# Designing a minibinder against Bm14685

The target is Bm14685, isoform b, from Onchocercidae, possibly a single domain of it.

Target sequence: MQAEINGRMFFVNDGLDGLKALYTFVSYFDPFDASLKCVLHAFENDLKAREVEHTLKCNIFFKLIQLACDPSQSMEVVLEPDCTALHPMDYHLCWHLWFILRILRFEHPSESVEHVLHIRYAEQLCQMQLYHLAAIVLMHISDLQSRSDSLIELCDRIADKADEETYMKLSTMALLPDSVIARSRYMRAKLEGNEVKMCLYALQGGMLDEAHSVFFEKVAPDMIISGGE

Starting binder: MEEDFFDKFIEIGEELAEELEEFFDIIRKYANKGDDEPFNKDSFEEIMKNLEKIKDALKKLDDLWYSEPDNDDDPEVFFIRFFDDDDDDE

The two are predicted to dock like this:
Amino acid sequence: MQAEINGRMFFVNDGLDGLKALYTFVSYFDPFDASLKCVLHAFENDLKAREVEHTLKCNIFFKLIQLACDPSQSMEVVLEPDCTALHPMDYHLCWHLWFILRILRFEHPSESVEHVLHIRYAEQLCQMQLYHLAAIVLMHISDLQSRSDSLIELCDRIADKADEETYMKLSTMALLPDSVIARSRYMRAKLEGNEVKMCLYALQGGMLDEAHSVFFEKVAPDMIISGGE
Amino acid sequence: MEEDFFDKFIEIGEELAEELEEFFDIIRKYANKGDDEPFNKDSFEEIMKNLEKIKDALKKLDDLWYSEPDNDDDPEVFFIRFFDDDDDDE
């Protein structure tokens, strides 16, 4: 445990220490008329010749330098969790780098890389019970159908766990449409066996067939028997 | 509080974006021969100073993430008042 904690701090700090070889290389490289691009190409060739180029494969800071030198390069080179986090399933730094680099107008990664990034990070946020943040992340999925399916799946997943605070955060912070949230509330009411709430939330969610079915099969008969209270 | 966590999250994200933008401006200055500033160890030290700032911002973000957000203070405005309307009327 102690080594793993230090390994995470070491991973980020070690990235800068890993650039000390580049610093040394720069000190002995021909300084006149050399550009950073030329120095980097020479350094990479030196590492290849010595068969140690793998020492920089997961160095996020070296990759940031390379991306900055050639901004036509896809940002996906810096979006690998192995390069930013101790655990390969930890996507939070990658997602934030993606967001910032997108704002800075770097070339987007492939659609598959972006999709995996959003799905994996949203899954981590759900495991931490940060459902409103997960919704915000899923809103960035570019494909409309995939985005809609993912948000519906989120709402279905949380139906048995969500409280009113969660639904309020989804509405006010993640800005999910009320109809999408109503679908989750409908599923929750169904799990609780509350047919009146099922009917109300189905109407709010535009689930008209479900609302009519519940009303005529359960709610209306119970209202007639009980006097419509 | 989750809103305090969110505000800190945005603040650190803005810091990281500013440091990355400055870093990219510095790298562009040295990237091509057509620029009049030759690349040397003083130039690399400038880059390393900016990378140190990026590292510090990434570490702040990572620390915030693993400190787990306090739940909330955020929903004080919206809590409880609507529970009556959501009760079963059966």

All structures and binding outcomes here come from prediction rather than measurement.

## Step 1. K55R

The starting binder serves as the first template, the design that a variant must beat. Lys55, in its second helix, lies against target Val12, Asn13, Leu16 and Phe61. With K55R, binding is expected to increase, and the variant becomes the template.

Arginine keeps the three hydrophobic partners and leaves Asn13. Its flat guanidinium group may cover this patch better, although the contacts show no clear gain.

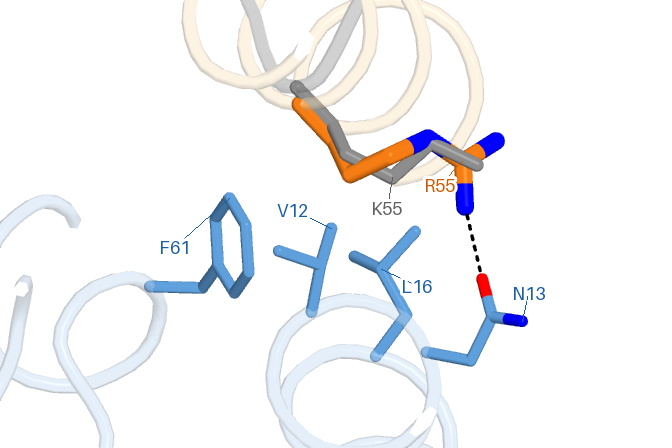
K55R beside target Val12, Asn13, Leu16 and Phe61, with the old side chain gray, the new one orange and target residues blue. Here and below, any dashes link polar atoms that lie close in one sampled model; the text counts only contacts that most of the models share.

## Step 2. L61P

Binder Leu61, also in the second helix, rests on target Leu93 and His96. Once L61P is introduced, the binder is predicted to hold the target more loosely, so the template stands.

Proline makes no lasting contact, the binder shifts, and its Asp62 also leaves target Leu93. Lacking a backbone NH, proline probably distorts the helix as well as removing the packing.

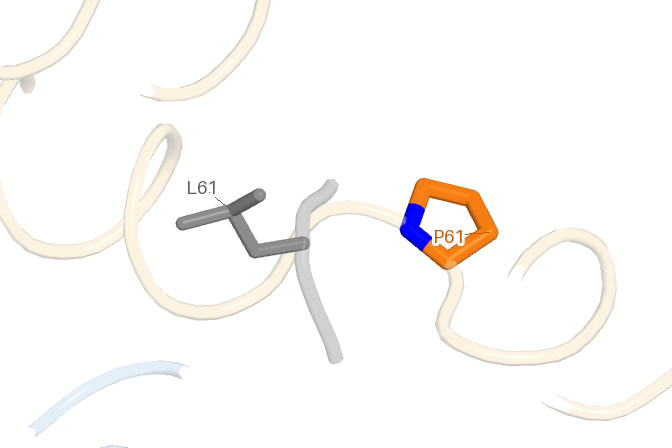
L61P, with the old binder laid onto the new pose and no target residue near enough to draw.

## Step 3. P38W+F39H+L51F+L61F

In the binder's loop, Pro38 grazes target Asp33 and Ala34, while Phe39 nestles against target Val26, Leu36 and Val39 and forms a backbone hydrogen bond with Ala34. Binder Leu51 meets target Leu16, Phe61 and Ile65, and binder Leu61 meets target Leu93 and His96. The computed binding verdict is much worsened, and the variant is dropped.

The complex can no longer be modelled reliably. A polar histidine in a hydrophobic site could be responsible, as could added bulk, but the four mutations cannot be separated.

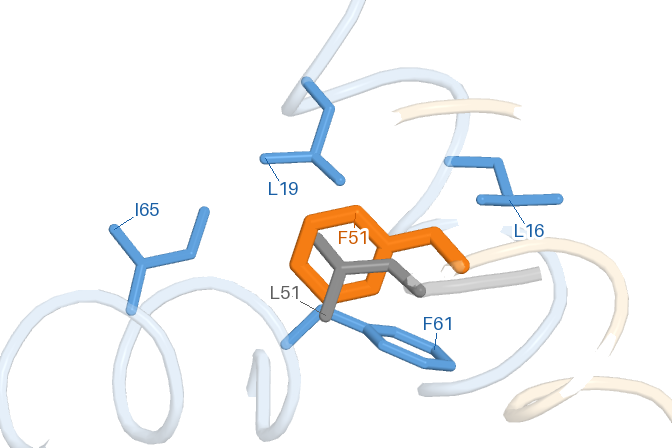
L51F with target Leu16, Leu19, Phe61 and Ile65.

## Step 4. I27V+N32D+L61F+W65Y

Binder Ile27, in the first helix, touches target Leu36, Ala68 and Cys69, and loop residue Asn32 brushes target Lys37. Binder Leu61 sits on target Leu93 and His96. Binder Trp65 hydrogen-bonds to target His92 and packs against it, Tyr121, Gln124, Leu125 and Met128. Binding is expected to increase relative to the template, and all four mutations are carried forward.

Val27 retains only Ala68, while Asp32 forms a salt bridge with Lys37. The new Phe61 lies on His96. Tyr65 keeps His92, Tyr121 and Met128 and hydrogen-bonds to Gln124. The charge pair and aromatic packing may both help, though no single mutation can be credited. L61F is evidently tolerable in this company.

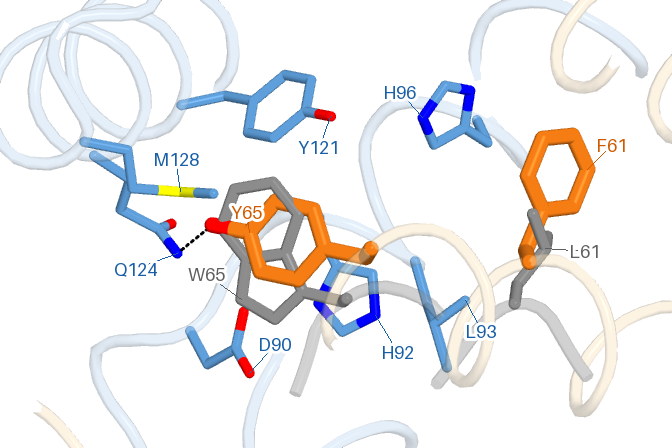
W65Y and L61F among target Asp90, His92, Leu93, His96, Tyr121, Gln124 and Met128.

## Step 5. G13R+F23Y+D32H+D62N

In the binder's first helix, Gly13 only skims target Ile100, and Phe23 covers target Leu64 and Ile65. Binder Asp32 pairs with target Lys37, while binder Asp62 pairs with target Arg8, touches Phe10 and hydrogen-bonds to His92. This variant is predicted to bind far more loosely and is set aside.

The binder moves. Its Arg13 reaches target His96, Phe99 and Ile100, and its Tyr23 hydrogen-bonds to the backbone of Ile65, but both salt bridges disappear and His32 and Asn62 make only glancing contact. Lost charge pairs, or polar groups crowded onto hydrophobic surface, may outweigh the additions.

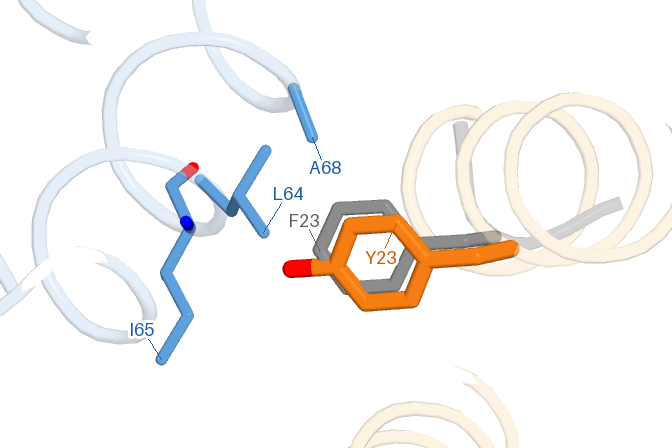
F23Y beside target Leu64, Ile65 and Ala68.

## Step 6. L51F+P75E

Binder Leu51 fits against target Leu16, Phe61 and Ile65, whereas Pro75, in the third helix, has no regular partner. The predicted verdict is weaker binding, leaving the template in place.

Phe51 keeps target Phe61 but trades Leu16 and Ile65 for Ile60 and Leu64. The binder shifts, and its Phe44, Ile47 and Glu52 each lose a contact. Since Glu75 stays clear of the target, an oversized ring at 51 is the likelier cause, consistent with step 3.

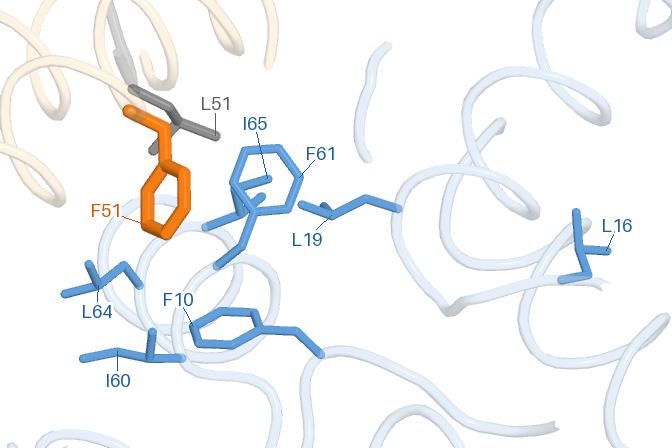
L51F amid target Phe10, Leu16, Leu19, Ile60, Phe61, Leu64 and Ile65.

## Step 7. L58F+F79H

Leu58, in the binder's second helix, touches target Leu97, while Phe79, in the third, has no consistent contact. With both mutations, binding is expected to increase, and this variant becomes the template.

Phe58 spans target Ile60, Phe61, Leu93 and Leu97, while His79 stays off the interface. The binder resettles, losing contacts with target Phe10 but bringing its Phe5 onto Met128 and its Lys33 into a salt bridge with target Asp33. The ring at 58 plausibly fills a hollow that leucine leaves partly empty, though it is not tested alone.

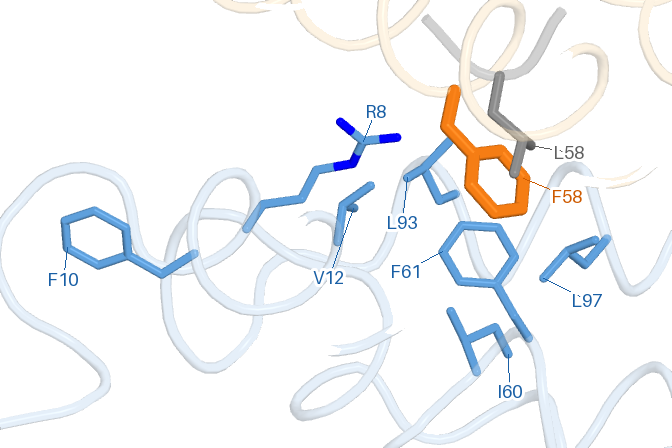
L58F with target Arg8, Phe10, Val12, Ile60, Phe61, Leu93 and Leu97.

## Step 8. A17V+R55K

Ala17, in the binder's first helix, faces target Ile100, and binder Arg55 covers target Val12, Leu16 and Phe61. The variant is predicted to bind more loosely and is not kept.

Val17 still touches Ile100, and Lys55 exchanges Val12 for Asn13. Binder Phe58 slips from target Ile60 to Leu64, and the salt bridge to target Asp33 breaks. Valine branches close to the backbone and may sit awkwardly in this helix, but either mutation could contribute.

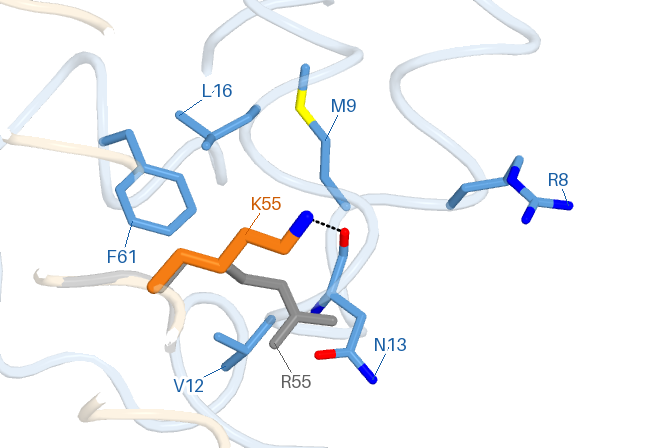
R55K near target Arg8, Met9, Val12, Asn13, Leu16 and Phe61.

## Step 9. E21D

Glu21, in the binder's first helix, leans on target Leu104. The computed verdict for E21D is steady binding, and the template stays.

Aspartate reaches the same leucine, so the extra methylene of glutamate appears dispensable.

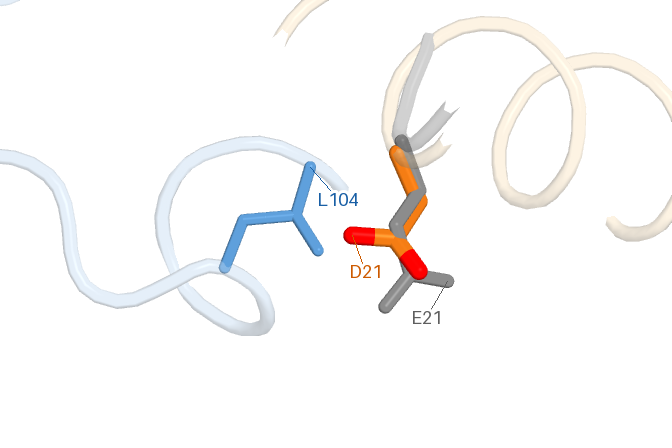
E21D beside target Leu104.

## Step 10. A17N+D32Q

Binder Ala17 touches target Ile100, and binder Asp32 pairs with target Lys37. Binding is expected to stay about level with the template, which is retained.

Asn17 keeps Ile100, so this position seems to accept more than a methyl group. Gln32 loses the salt bridge, and hydrogen bonds from binder Ala31 and Tyr65 also lapse. Unless Asn17 compensates, the charge pair matters less than steps 4 and 5 might suggest.

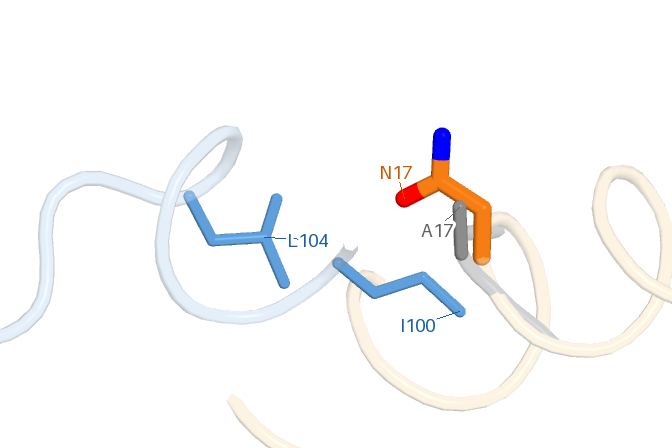
A17N near target Ile100 and Leu104.

## Step 11. F44M

Phe44, in the binder's second helix, lies across target Leu22, Tyr23 and Val26. With F44M, the binder is predicted to bind much as before, and the mutation is not taken up.

Methionine retains all three partners, suggesting that hydrophobic bulk counts here more than aromaticity.

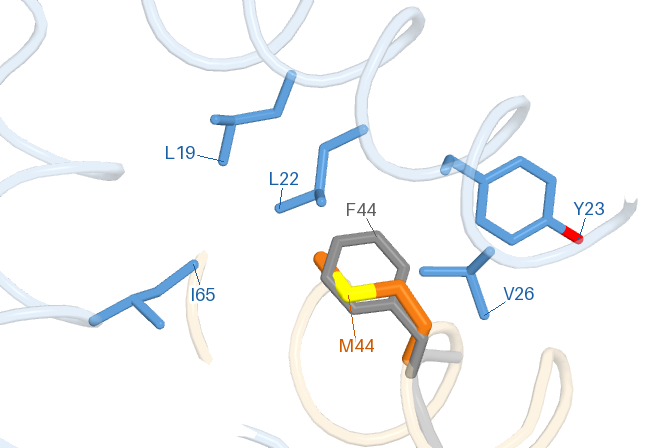
F44M among target Leu19, Leu22, Tyr23, Val26 and Ile65.

## Step 12. R55K

Binder Arg55, packed against target Val12, Leu16 and Phe61, now reverts to lysine on its own. The modelled verdict is little change in binding, so arginine remains.

Lysine again swaps Val12 for Asn13, and binder Glu2 gains target His132 and Lys169. The advantage of arginine in step 1 therefore seems to depend on context, and suspicion for step 8 falls on A17V, alone or in combination.

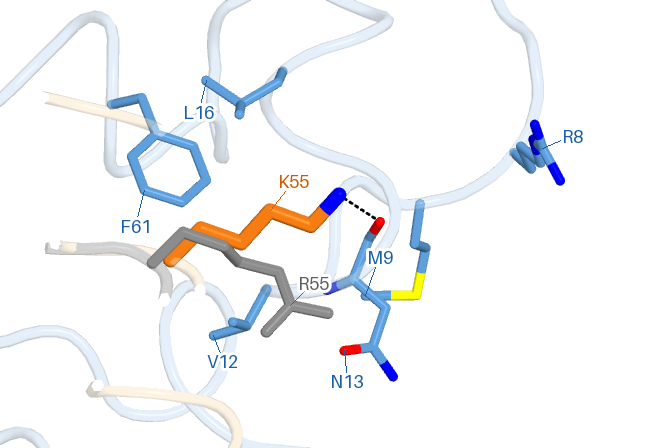
R55K with target Arg8, Met9, Val12, Asn13, Leu16 and Phe61.

## Step 13. S67A+P75L

Neither Ser67, in a binder loop, nor Pro75, in the third helix, regularly meets the target. Binding is expected to stay roughly level, and the template is unchanged.

Neither replacement engages the target, which probably explains the indifference.

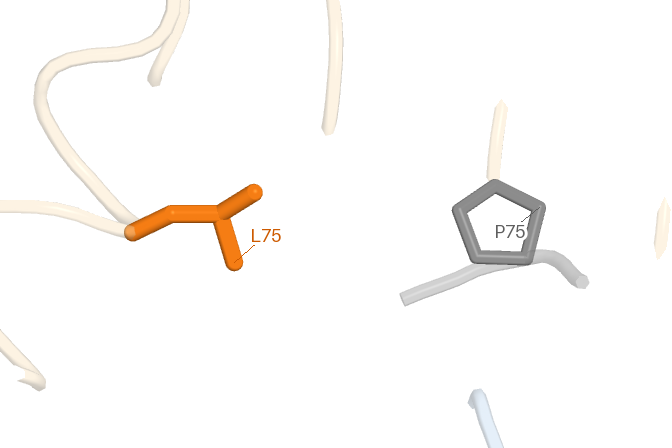
P75L, with the old binder laid onto the new pose and no target residue within drawing range.

## Step 14. D86K

Asp86, in the binder's acidic tail, has no settled partner. With D86K, the binder is predicted to hold the target about as before, and the template stands.

Lys86 finds no partner either, so the sign of this charge seems unimportant.

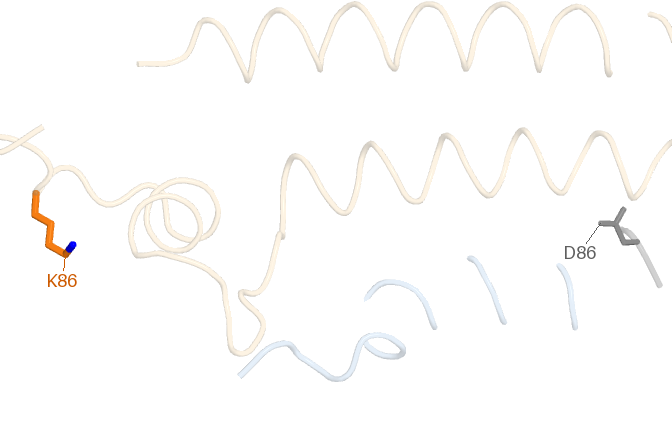
D86K, with the old binder laid onto the new pose and no target residue close enough to show.

## Step 15. D86K+E90N

Binder Asp86 and the terminal Glu90 both lack stable target contacts. The predicted binding verdict is steady, and neither mutation is kept.

Both new residues remain unengaged. Elsewhere, binder Pro38 gains target Pro31 and binder Lys41 gains target Ser27, with no evident benefit.

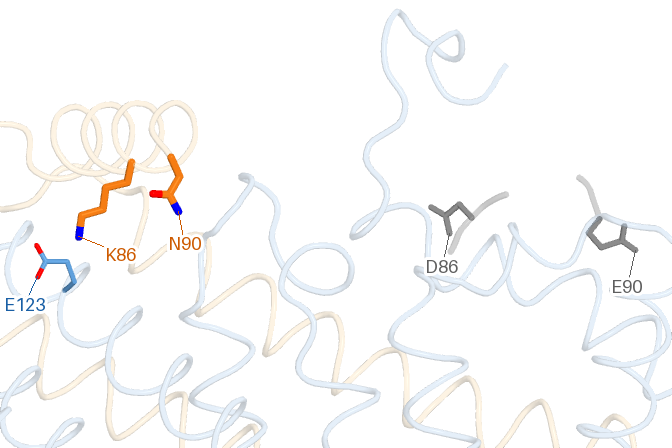
D86K and E90N with target Glu123, the old binder laid onto the new pose.

## Step 16. K33G+D89Y

Binder loop residue Lys33 forms a salt bridge with target Asp33, while Asp89 in the tail has no regular contact. Binding is expected to stay about level, so the template is retained.

Gly33 merely brushes target Ser35, and Tyr89 finds no partner. This second loop salt bridge also appears expendable, perhaps because water competes for its charges.

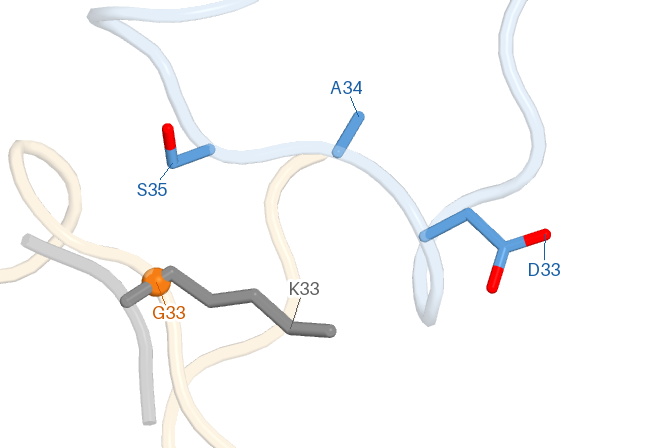
K33G beside target Asp33, Ala34 and Ser35.

## The final design

The best design is the template from step 7, carrying I27V+N32D+K55R+L58F+L61F+W65Y+F79H. It is predicted to bind far better than the starting binder, with a confidently modelled interface.

Final binder: MEEDFFDKFIEIGEELAEELEEFFDIVRKYADKGDDEPFNKDSFEEIMKNLEKIRDAFKKFDDLYYSEPDNDDDPEVFHIRFFDDDDDDE

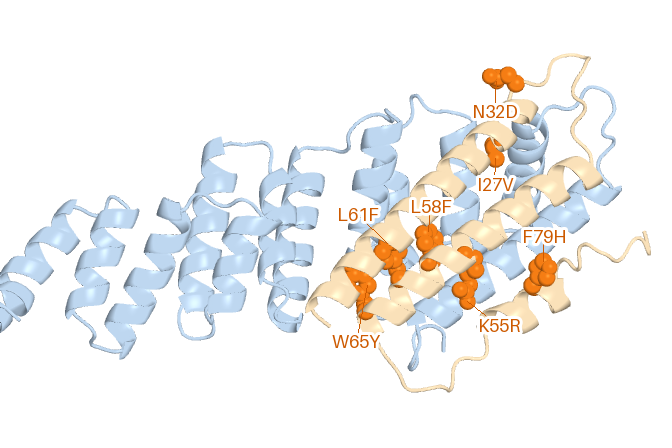
The final complex, with the target pale blue, the binder pale orange and side chains that differ from the start as orange spheres.

## What this target wants from a binder

The predictions favor two helices presenting a long, mostly hydrophobic face. On the first, binder Phe5 and Phe6 meet target Leu133, while Leu16, Leu20, Phe23 and Phe24 cover the surface formed by target Leu64, Ile65, Ala68, Ile100 and Leu104. In the connecting loop, binder Phe39 rests on target Val26, Leu36 and Val39.

On the binder's second helix, the models favor phenylalanine or methionine at 44, leucine at 51, a long basic residue at 55, and phenylalanine at 58, reaching target Ile60, Phe61, Leu93 and Leu97. Binder Phe61, Asp62 and Tyr65 supply aromatic packing and hydrogen bonds around target His92 and His96. Much of this evidence comes from combined mutations.

The predictions argue against proline at binder position 61 and, less directly, against phenylalanine at 51, valine at 17 and several simultaneous polar substitutions on the binding face. Each loop salt bridge appears optional, and the tail mutations tried bring no predicted gain.